# Fitting a minibinder to the loops of an aminopeptidase domain

The surface our binder covers is made almost entirely of loops. It is largely polar, with a serine-rich stretch, scattered aspartates, and an arginine next to a glutamine. It belongs to the P/Homo B domain of aminopeptidase S from Streptomyces griseus subsp. griseus.

Here is the target: GEPPTGEGVFSNTTDVAIPDAGAAVTSSVAVTGRTGNAPAALQVGVDIKHTYRGDLVVDLLAPDGTAYRLKNSSSGDSADNVIATYTVNASSEVANGSWKLRVQDIARQDTGYIDSWKLTF

And here is our starting minibinder, 93 residues long: GEFLKRLKEFHKRFEETPDDEELDKEFADFMKKNVGIDLEKLVAMPTAEGAKVMRALMAELKAQVPEGSEEAEAVSLMKAGWKIYIMRIDARQ

This is the structural model for those sequences.
Amino acid sequence: GEPPTGEGVFSNTTDVAIPDAGAAVTSSVAVTGRTGNAPAALQVGVDIKHTYRGDLVVDLLAPDGTAYRLKNSSSGDSADNVIATYTVNASSEVANGSWKLRVQDIARQDTGYIDSWKLTF
Amino acid sequence: GEFLKRLKEFHKRFEETPDDEELDKEFADFMKKNVGIDLEKLVAMPTAEGAKVMRALMAELKAQVPEGSEEAEAVSLMKAGWKIYIMRIDARQ
């Protein structure tokens, strides 16, 4: 079943521009009110607008800075946008704290931004 | 079709030879002759300008073909070919 809105879902809807072939950017989500560790099936929903999604490398960063790779770059993947939900085994991570989505565009010519993303516990 | 087959052959050759100026020129010539797209001119433009031109061309082509068709696959391979061509040119610098 679906979790109640707002009780297990933490999101950031602020747009963050992604530098074309530049430095990685991050978008933060503050998780509060949880007890213990994140689940083995932590759901990470992303909506990244971009003109060549293969340029993008996407990671989830836990509060302690541990990175979980969600998407590798792929030079042959010419589709627009990353609109997807990833399942991450984050059971070793304390749930409360600042989680980050980290996105880097590694090739020139195409541009985009993080539109929104969310964690569902 | 024959155009799609040649595109696939170029992609295979790109994987086999990561640094081959003659292959890069062959692909640029192929795109110019068969599609009217001058990759050498586009690469010489400021990045934003070249990207806008190519994006407009690919969008126009994509709008004219059914999703999932061989023609749609060819459009996707042309987009990927351009990206790969740029990356190969950039790496040579």

Every structure and outcome we discuss is computed, and none is measured in the laboratory.

At the outset, the binder's fifth helix supplies most of the interface. Its Lys79 forms a salt bridge with target Asp80, and its Lys83 pairs with target Asp55 and Asp110. The fourth helix joins it around target Arg108 and Gln109. Each design makes its swaps in the best design so far.

## The rim around target Arg108

We begin with T47S/M87R. Binder Thr47, in helix 4, hydrogen-bonds to target Arg108 and rests against it and Gln109, while binder Met87, in helix 5, lies on target Ser75 and Ala107. The design ranks lower. It has no reliable bound arrangement, and we cannot separate the effects of the swaps.

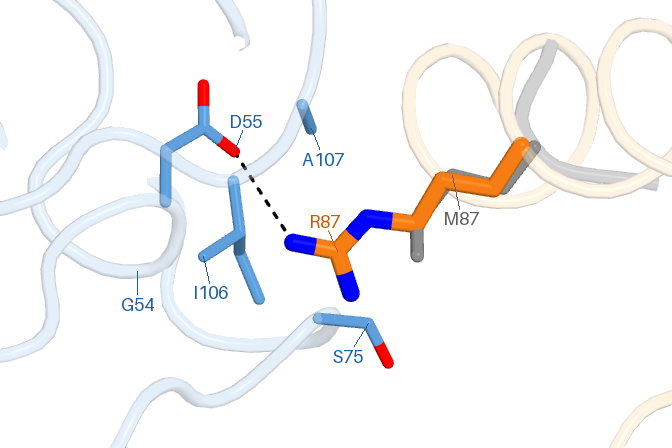
M87R near target Asp55, Ser75 and Ala107, with the old side chain in gray, the new one in orange and target residues in blue. Throughout, dashed lines are the polar contacts of just the one model drawn; the text goes by what most predictions agree on, which may be fewer bonds.

Next comes I86L/M87R, which changes the same methionine along with binder Ile86, a residue touching target Arg108 and Gln109. This pair is predicted to bind worse. The binder's placement is again uncertain, so contacts offer no explanation.

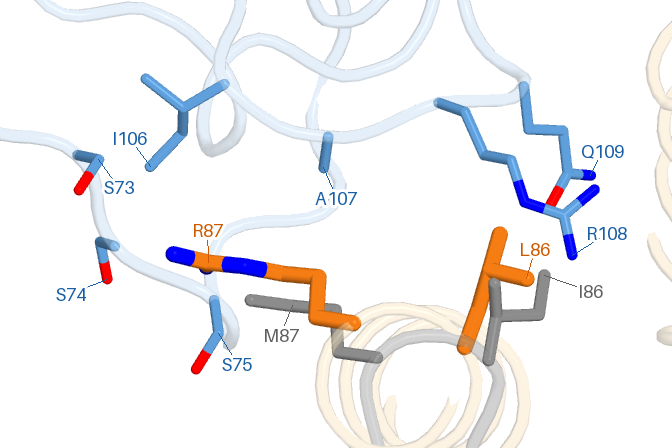
I86L/M87R beside target Ser75, Ala107, Arg108 and Gln109.

What about T47E, which puts an acid in place of the threonine bonded to target Arg108? By the model, it is less likely to bind. No dependable complex emerges, so offering the arginine an opposite charge is apparently not enough. We stay with the starting design.

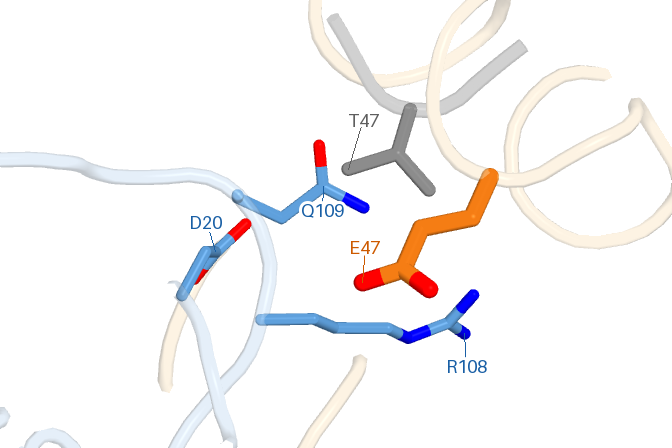
T47E with target Asp20, Arg108 and Gln109.

## Along the target loop from Ala107 to Asp110

Now consider M54K/W82Y. Binder Met54, in helix 4, makes no consistent contact with the target, and binder Trp82, in helix 5, leans on target Gln109. The design is predicted to bind far more tightly, and it becomes the best design so far.

The new Lys54 forms a salt bridge with target Asp110, while Tyr82 stays against target Gln109 and adds a hydrogen bond to it. Helix 3 joins in, with backbone hydrogen bonds from binder Leu42 to target Gln109 and from binder Val43 to target Arg108, although binder Ala51 loses its backbone bond to that glutamine. Better polar pairing along this loop probably explains the gain, but we cannot credit either swap alone.

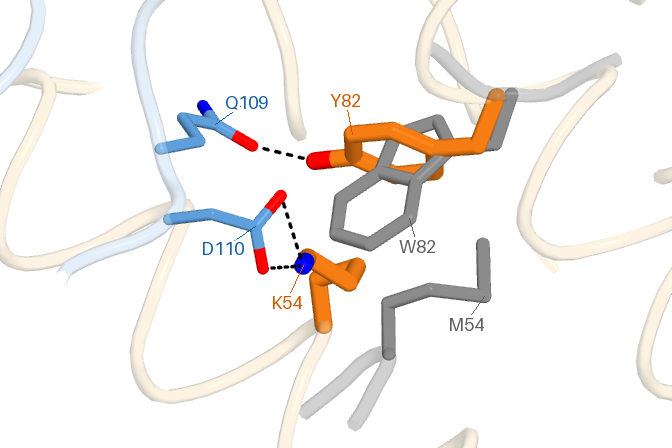
M54K/W82Y with target Gln109 and Asp110.

On this background we try M87R by itself, replacing the methionine over target Ser75 and Ala107. The swap is predicted to boost binding, and we keep it. Arginine touches the same residues, plausibly through its long aliphatic stem, so the contacts do not explain the gain. Notice that it appeared earlier in lower-ranking pairs: a swap's fate may depend on its company.

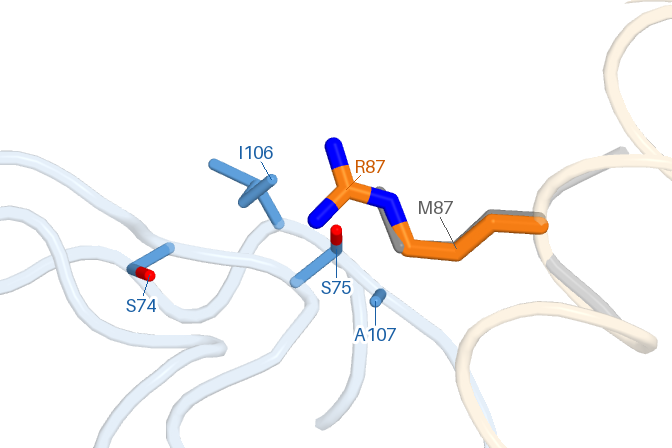
M87R beside target Ser74, Ser75, Ile106 and Ala107.

L42S/I86E makes two hydrophobic binder residues polar. Leu42 has the backbone bond to target Gln109, and Ile86 sits against target Arg108 and Gln109. The design ranks far lower, with no trustworthy placement. Perhaps the leucine helps position helix 3, or position 86 needs a nonpolar surface, or both.

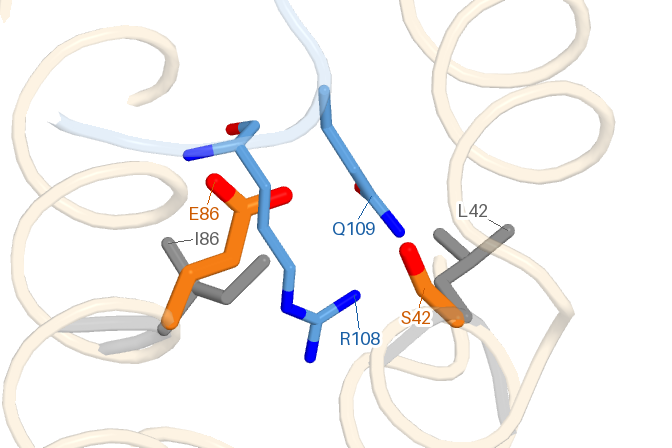
L42S/I86E with target Arg108 and Gln109.

T47Q lengthens binder residue 47, which by now simply rests on target Arg108. Predicted binding is much weaker. Yet the glutamine keeps that contact and hydrogen-bonds to both the backbone and side chain of target Asp20. The contacts leave the loss unexplained, a reminder that added hydrogen bonds do not guarantee a higher rank.

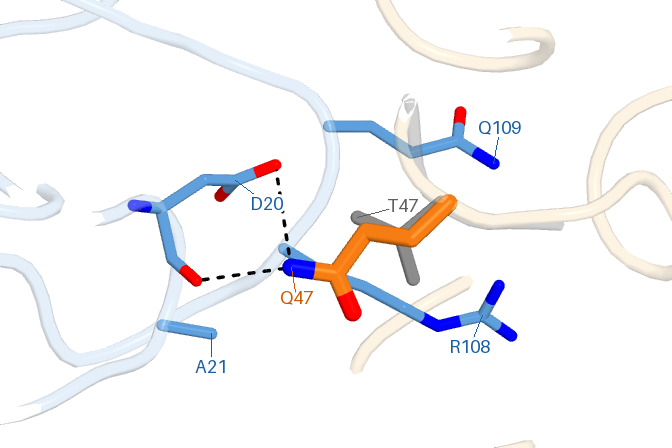
T47Q among target Asp20, Ala21, Arg108 and Gln109.

Then we take I86L alone, moving the branch point of the side chain that lies on target Arg108 and Gln109. This design ranks higher and is now the best design so far. Leucine has the same partners as isoleucine, so we can only guess that its shape suits their carbon stems better in this background.

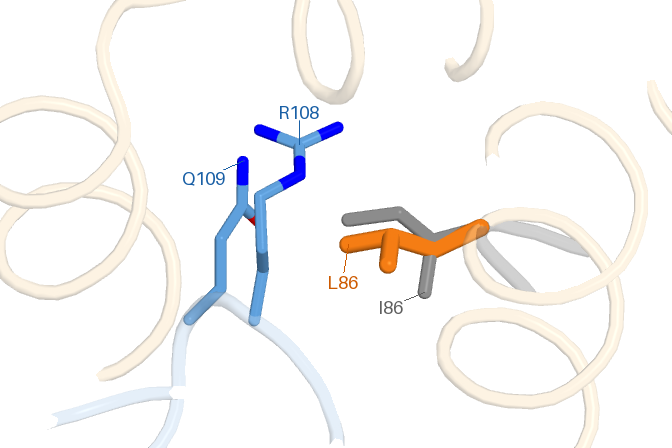
I86L against target Arg108 and Gln109.

## The charged and polar partners of helices 3, 4 and 5

In A51N/K54F, both swaps fall in helix 4, where binder Ala51 touches target Gln109 and binder Lys54 pairs with target Asp110. The model makes this design far less likely to bind. It gives no firm pose, but phenylalanine cannot form a salt bridge, and asparagine may crowd the alanine's space.

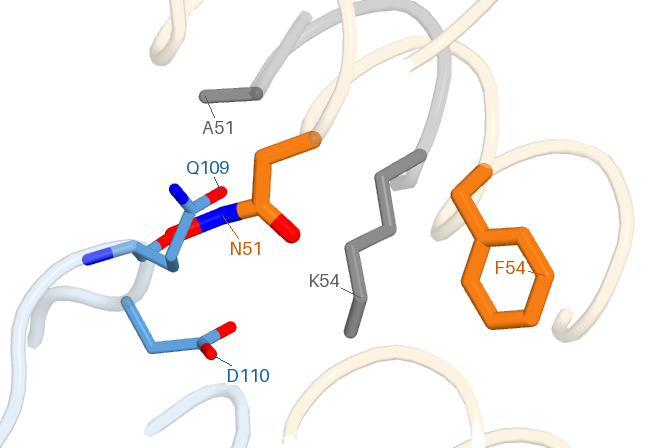
A51N/K54F near target Gln109 and Asp110, with the old binder laid onto the new pose.

V43D puts an acid in helix 3, where binder Val43 has a backbone bond to target Arg108. It is predicted to diminish binding sharply. The aspartate forms a salt bridge with that arginine in place of the backbone bond, and binder Arg55 reaches target Thr51. However, binder Leu42 loses its bond to target Gln109, and binder Ser76 its bonds to target Ser78. The binder seems to shift, giving up more than the new pairing returns.

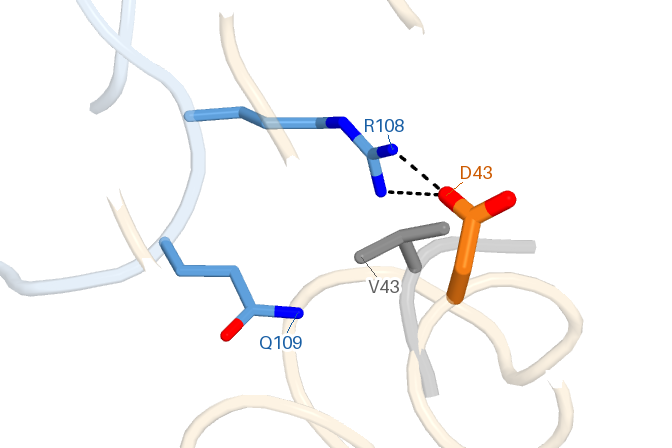
V43D with target Arg108 and Gln109.

Near the end of helix 5, binder Asp90 forms a salt bridge with target Arg108, and D90Y replaces it with an aromatic ring. The result ranks far lower. There is no credible complex to inspect, but losing the charge pair is a likely cause.

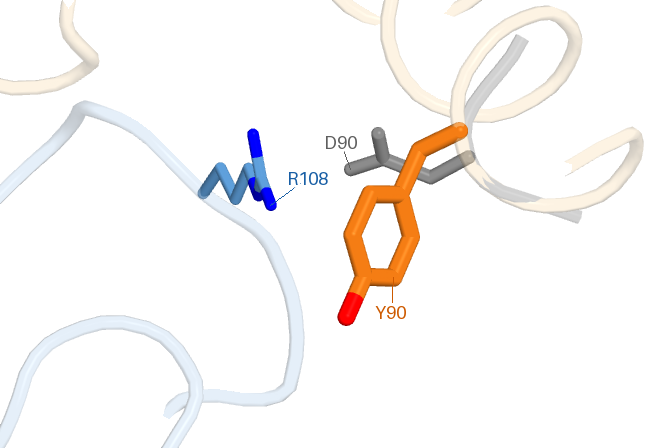
D90Y beside target Arg108.

A51Q/K79N changes the alanine on target Gln109 together with binder Lys79. That lysine pairs with target Asp80, lies along target Tyr52 and Ser78, and bonds to the target backbone at Thr51 and Ser78. The design is predicted to bind far worse.

Binder Gln51 gains contact with target Asp110 and a hydrogen bond to target Thr111, but the short, neutral Asn79 only grazes target Tyr52 and Ser78. The hydrogen bonds from binder Leu42 and Ser76 disappear too. Losing the lysine's reach and charge could be responsible, as could the added bulk at 51.

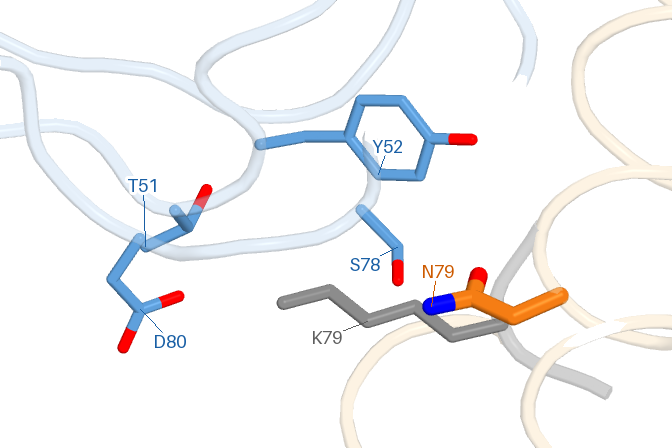
K79N among target Thr51, Tyr52, Ser78 and Asp80.

With M45T/A51L, that same alanine becomes leucine, and binder Met45, a loop residue that just brushes target Arg108 and Gln109, becomes threonine. This design ranks much lower. Thr45 remains marginal, while Leu51 touches target Gln109 and Asp110. Binder Leu42 and Ser76 again lose their backbone bonds, which suggests that a larger residue at 51 displaces the binder, though no design tests that alone.

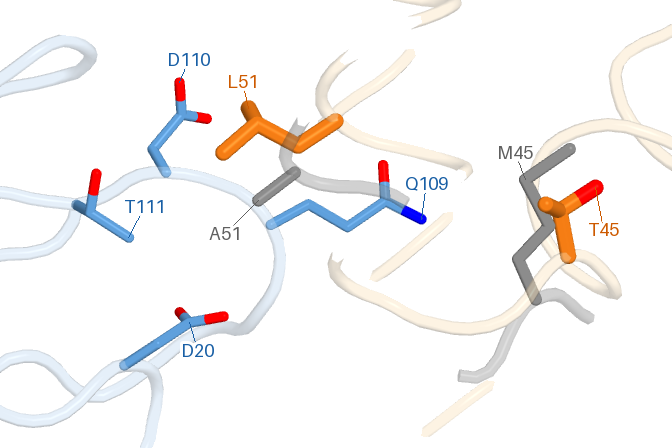
M45T/A51L with target Asp20, Gln109, Asp110 and Thr111.

D90W returns to the binder aspartate paired with target Arg108. The swap is predicted to weaken binding greatly, and the binder finds no settled position. Aromatic rings can stack on arginine, but here neither tryptophan nor tyrosine appears to stand in for a small acid.

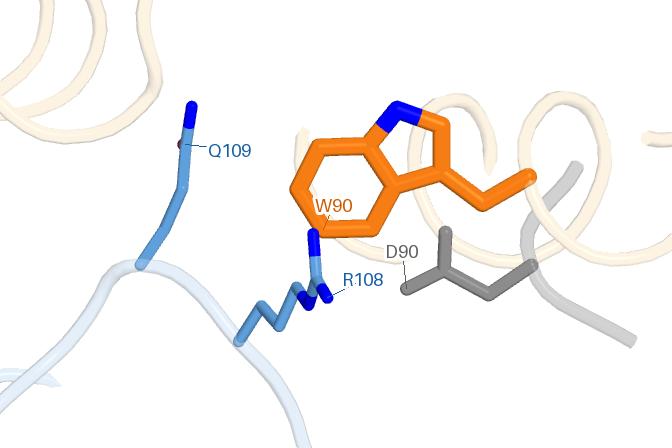
D90W beside target Arg108 and Gln109.

## From target Ser75 to the aspartates

R87L offers a purely hydrophobic side chain where the binder's arginine covers target Ser75 and Ala107. It is predicted to bind more weakly. Leucine keeps those contacts, while binder Ser76 loses a hydrogen bond to target Ser78. Since arginine outranks both leucine and methionine, its length or charge may help on this aspartate-bearing surface.

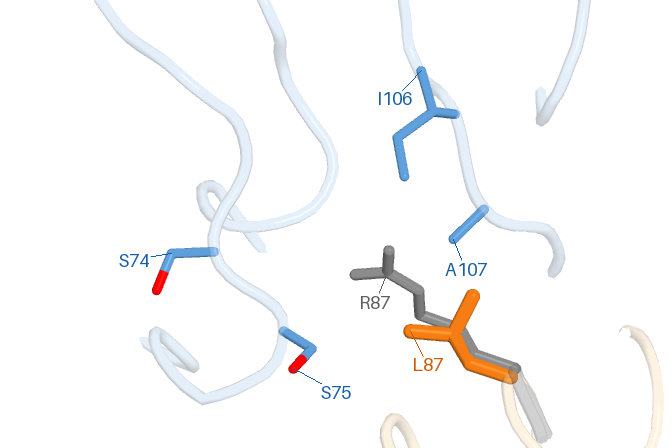
R87L near target Ser74, Ser75, Ile106 and Ala107.

K54F/K79Q exchanges the binder lysines paired with target Asp110 and Asp80 for neutral residues. By the model, binding is much less likely, and no clear docking emerges. Lost charge pairing is a reasonable explanation, although we cannot divide the cost between the positions.

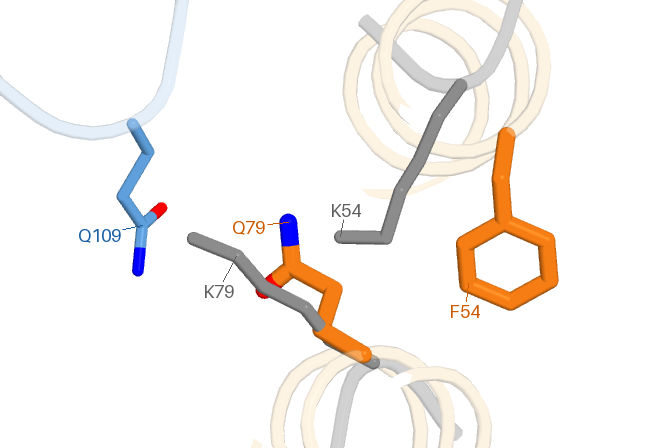
K54F/K79Q with target Gln109, the old binder overlaid on the new pose.

## The whole interface

The best design overall carries M54K/W82Y/I86L/M87R. It is predicted to bind far better than the start, and its interface is modelled with confidence.

Here is its sequence: GEFLKRLKEFHKRFEETPDDEELDKEFADFMKKNVGIDLEKLVAMPTAEGAKVKRALMAELKAQVPEGSEEAEAVSLMKAGYKIYLRRIDARQ

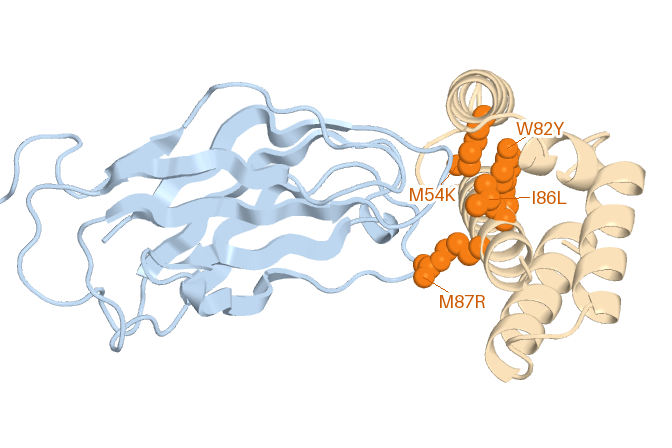
The final complex, with the target in pale blue, the binder in pale orange and the side chains that differ from the start as orange spheres.

So what does this target want? The predictions favor long, positive side chains facing its aspartates: binder Lys54 at target Asp110, binder Lys79 at target Asp80, and binder Lys83, which is never varied, at target Asp55 and Asp110. They also favor arginine at binder position 87, over target Ser75 and Ala107.

Around target Arg108 and Gln109, the preferred binder has a hydrogen-bonding tyrosine at 82, a nonpolar leucine at 86 and an aspartate at 90. It keeps a compact threonine at 47 and a small alanine at 51, with Leu42 and Val43 supplying backbone bonds. The evidence for positions 42, 51, 54, 79 and 82 comes only from paired swaps.

The predictions argue against neutralizing the lysines at 54 and 79, enlarging 47 or 51, putting an aromatic ring at 90, or adding acids at 43 or 47 merely because an arginine is near. They tend to favor designs that preserve the backbone hydrogen bonds to these loops over designs that trade them for new side-chain contacts.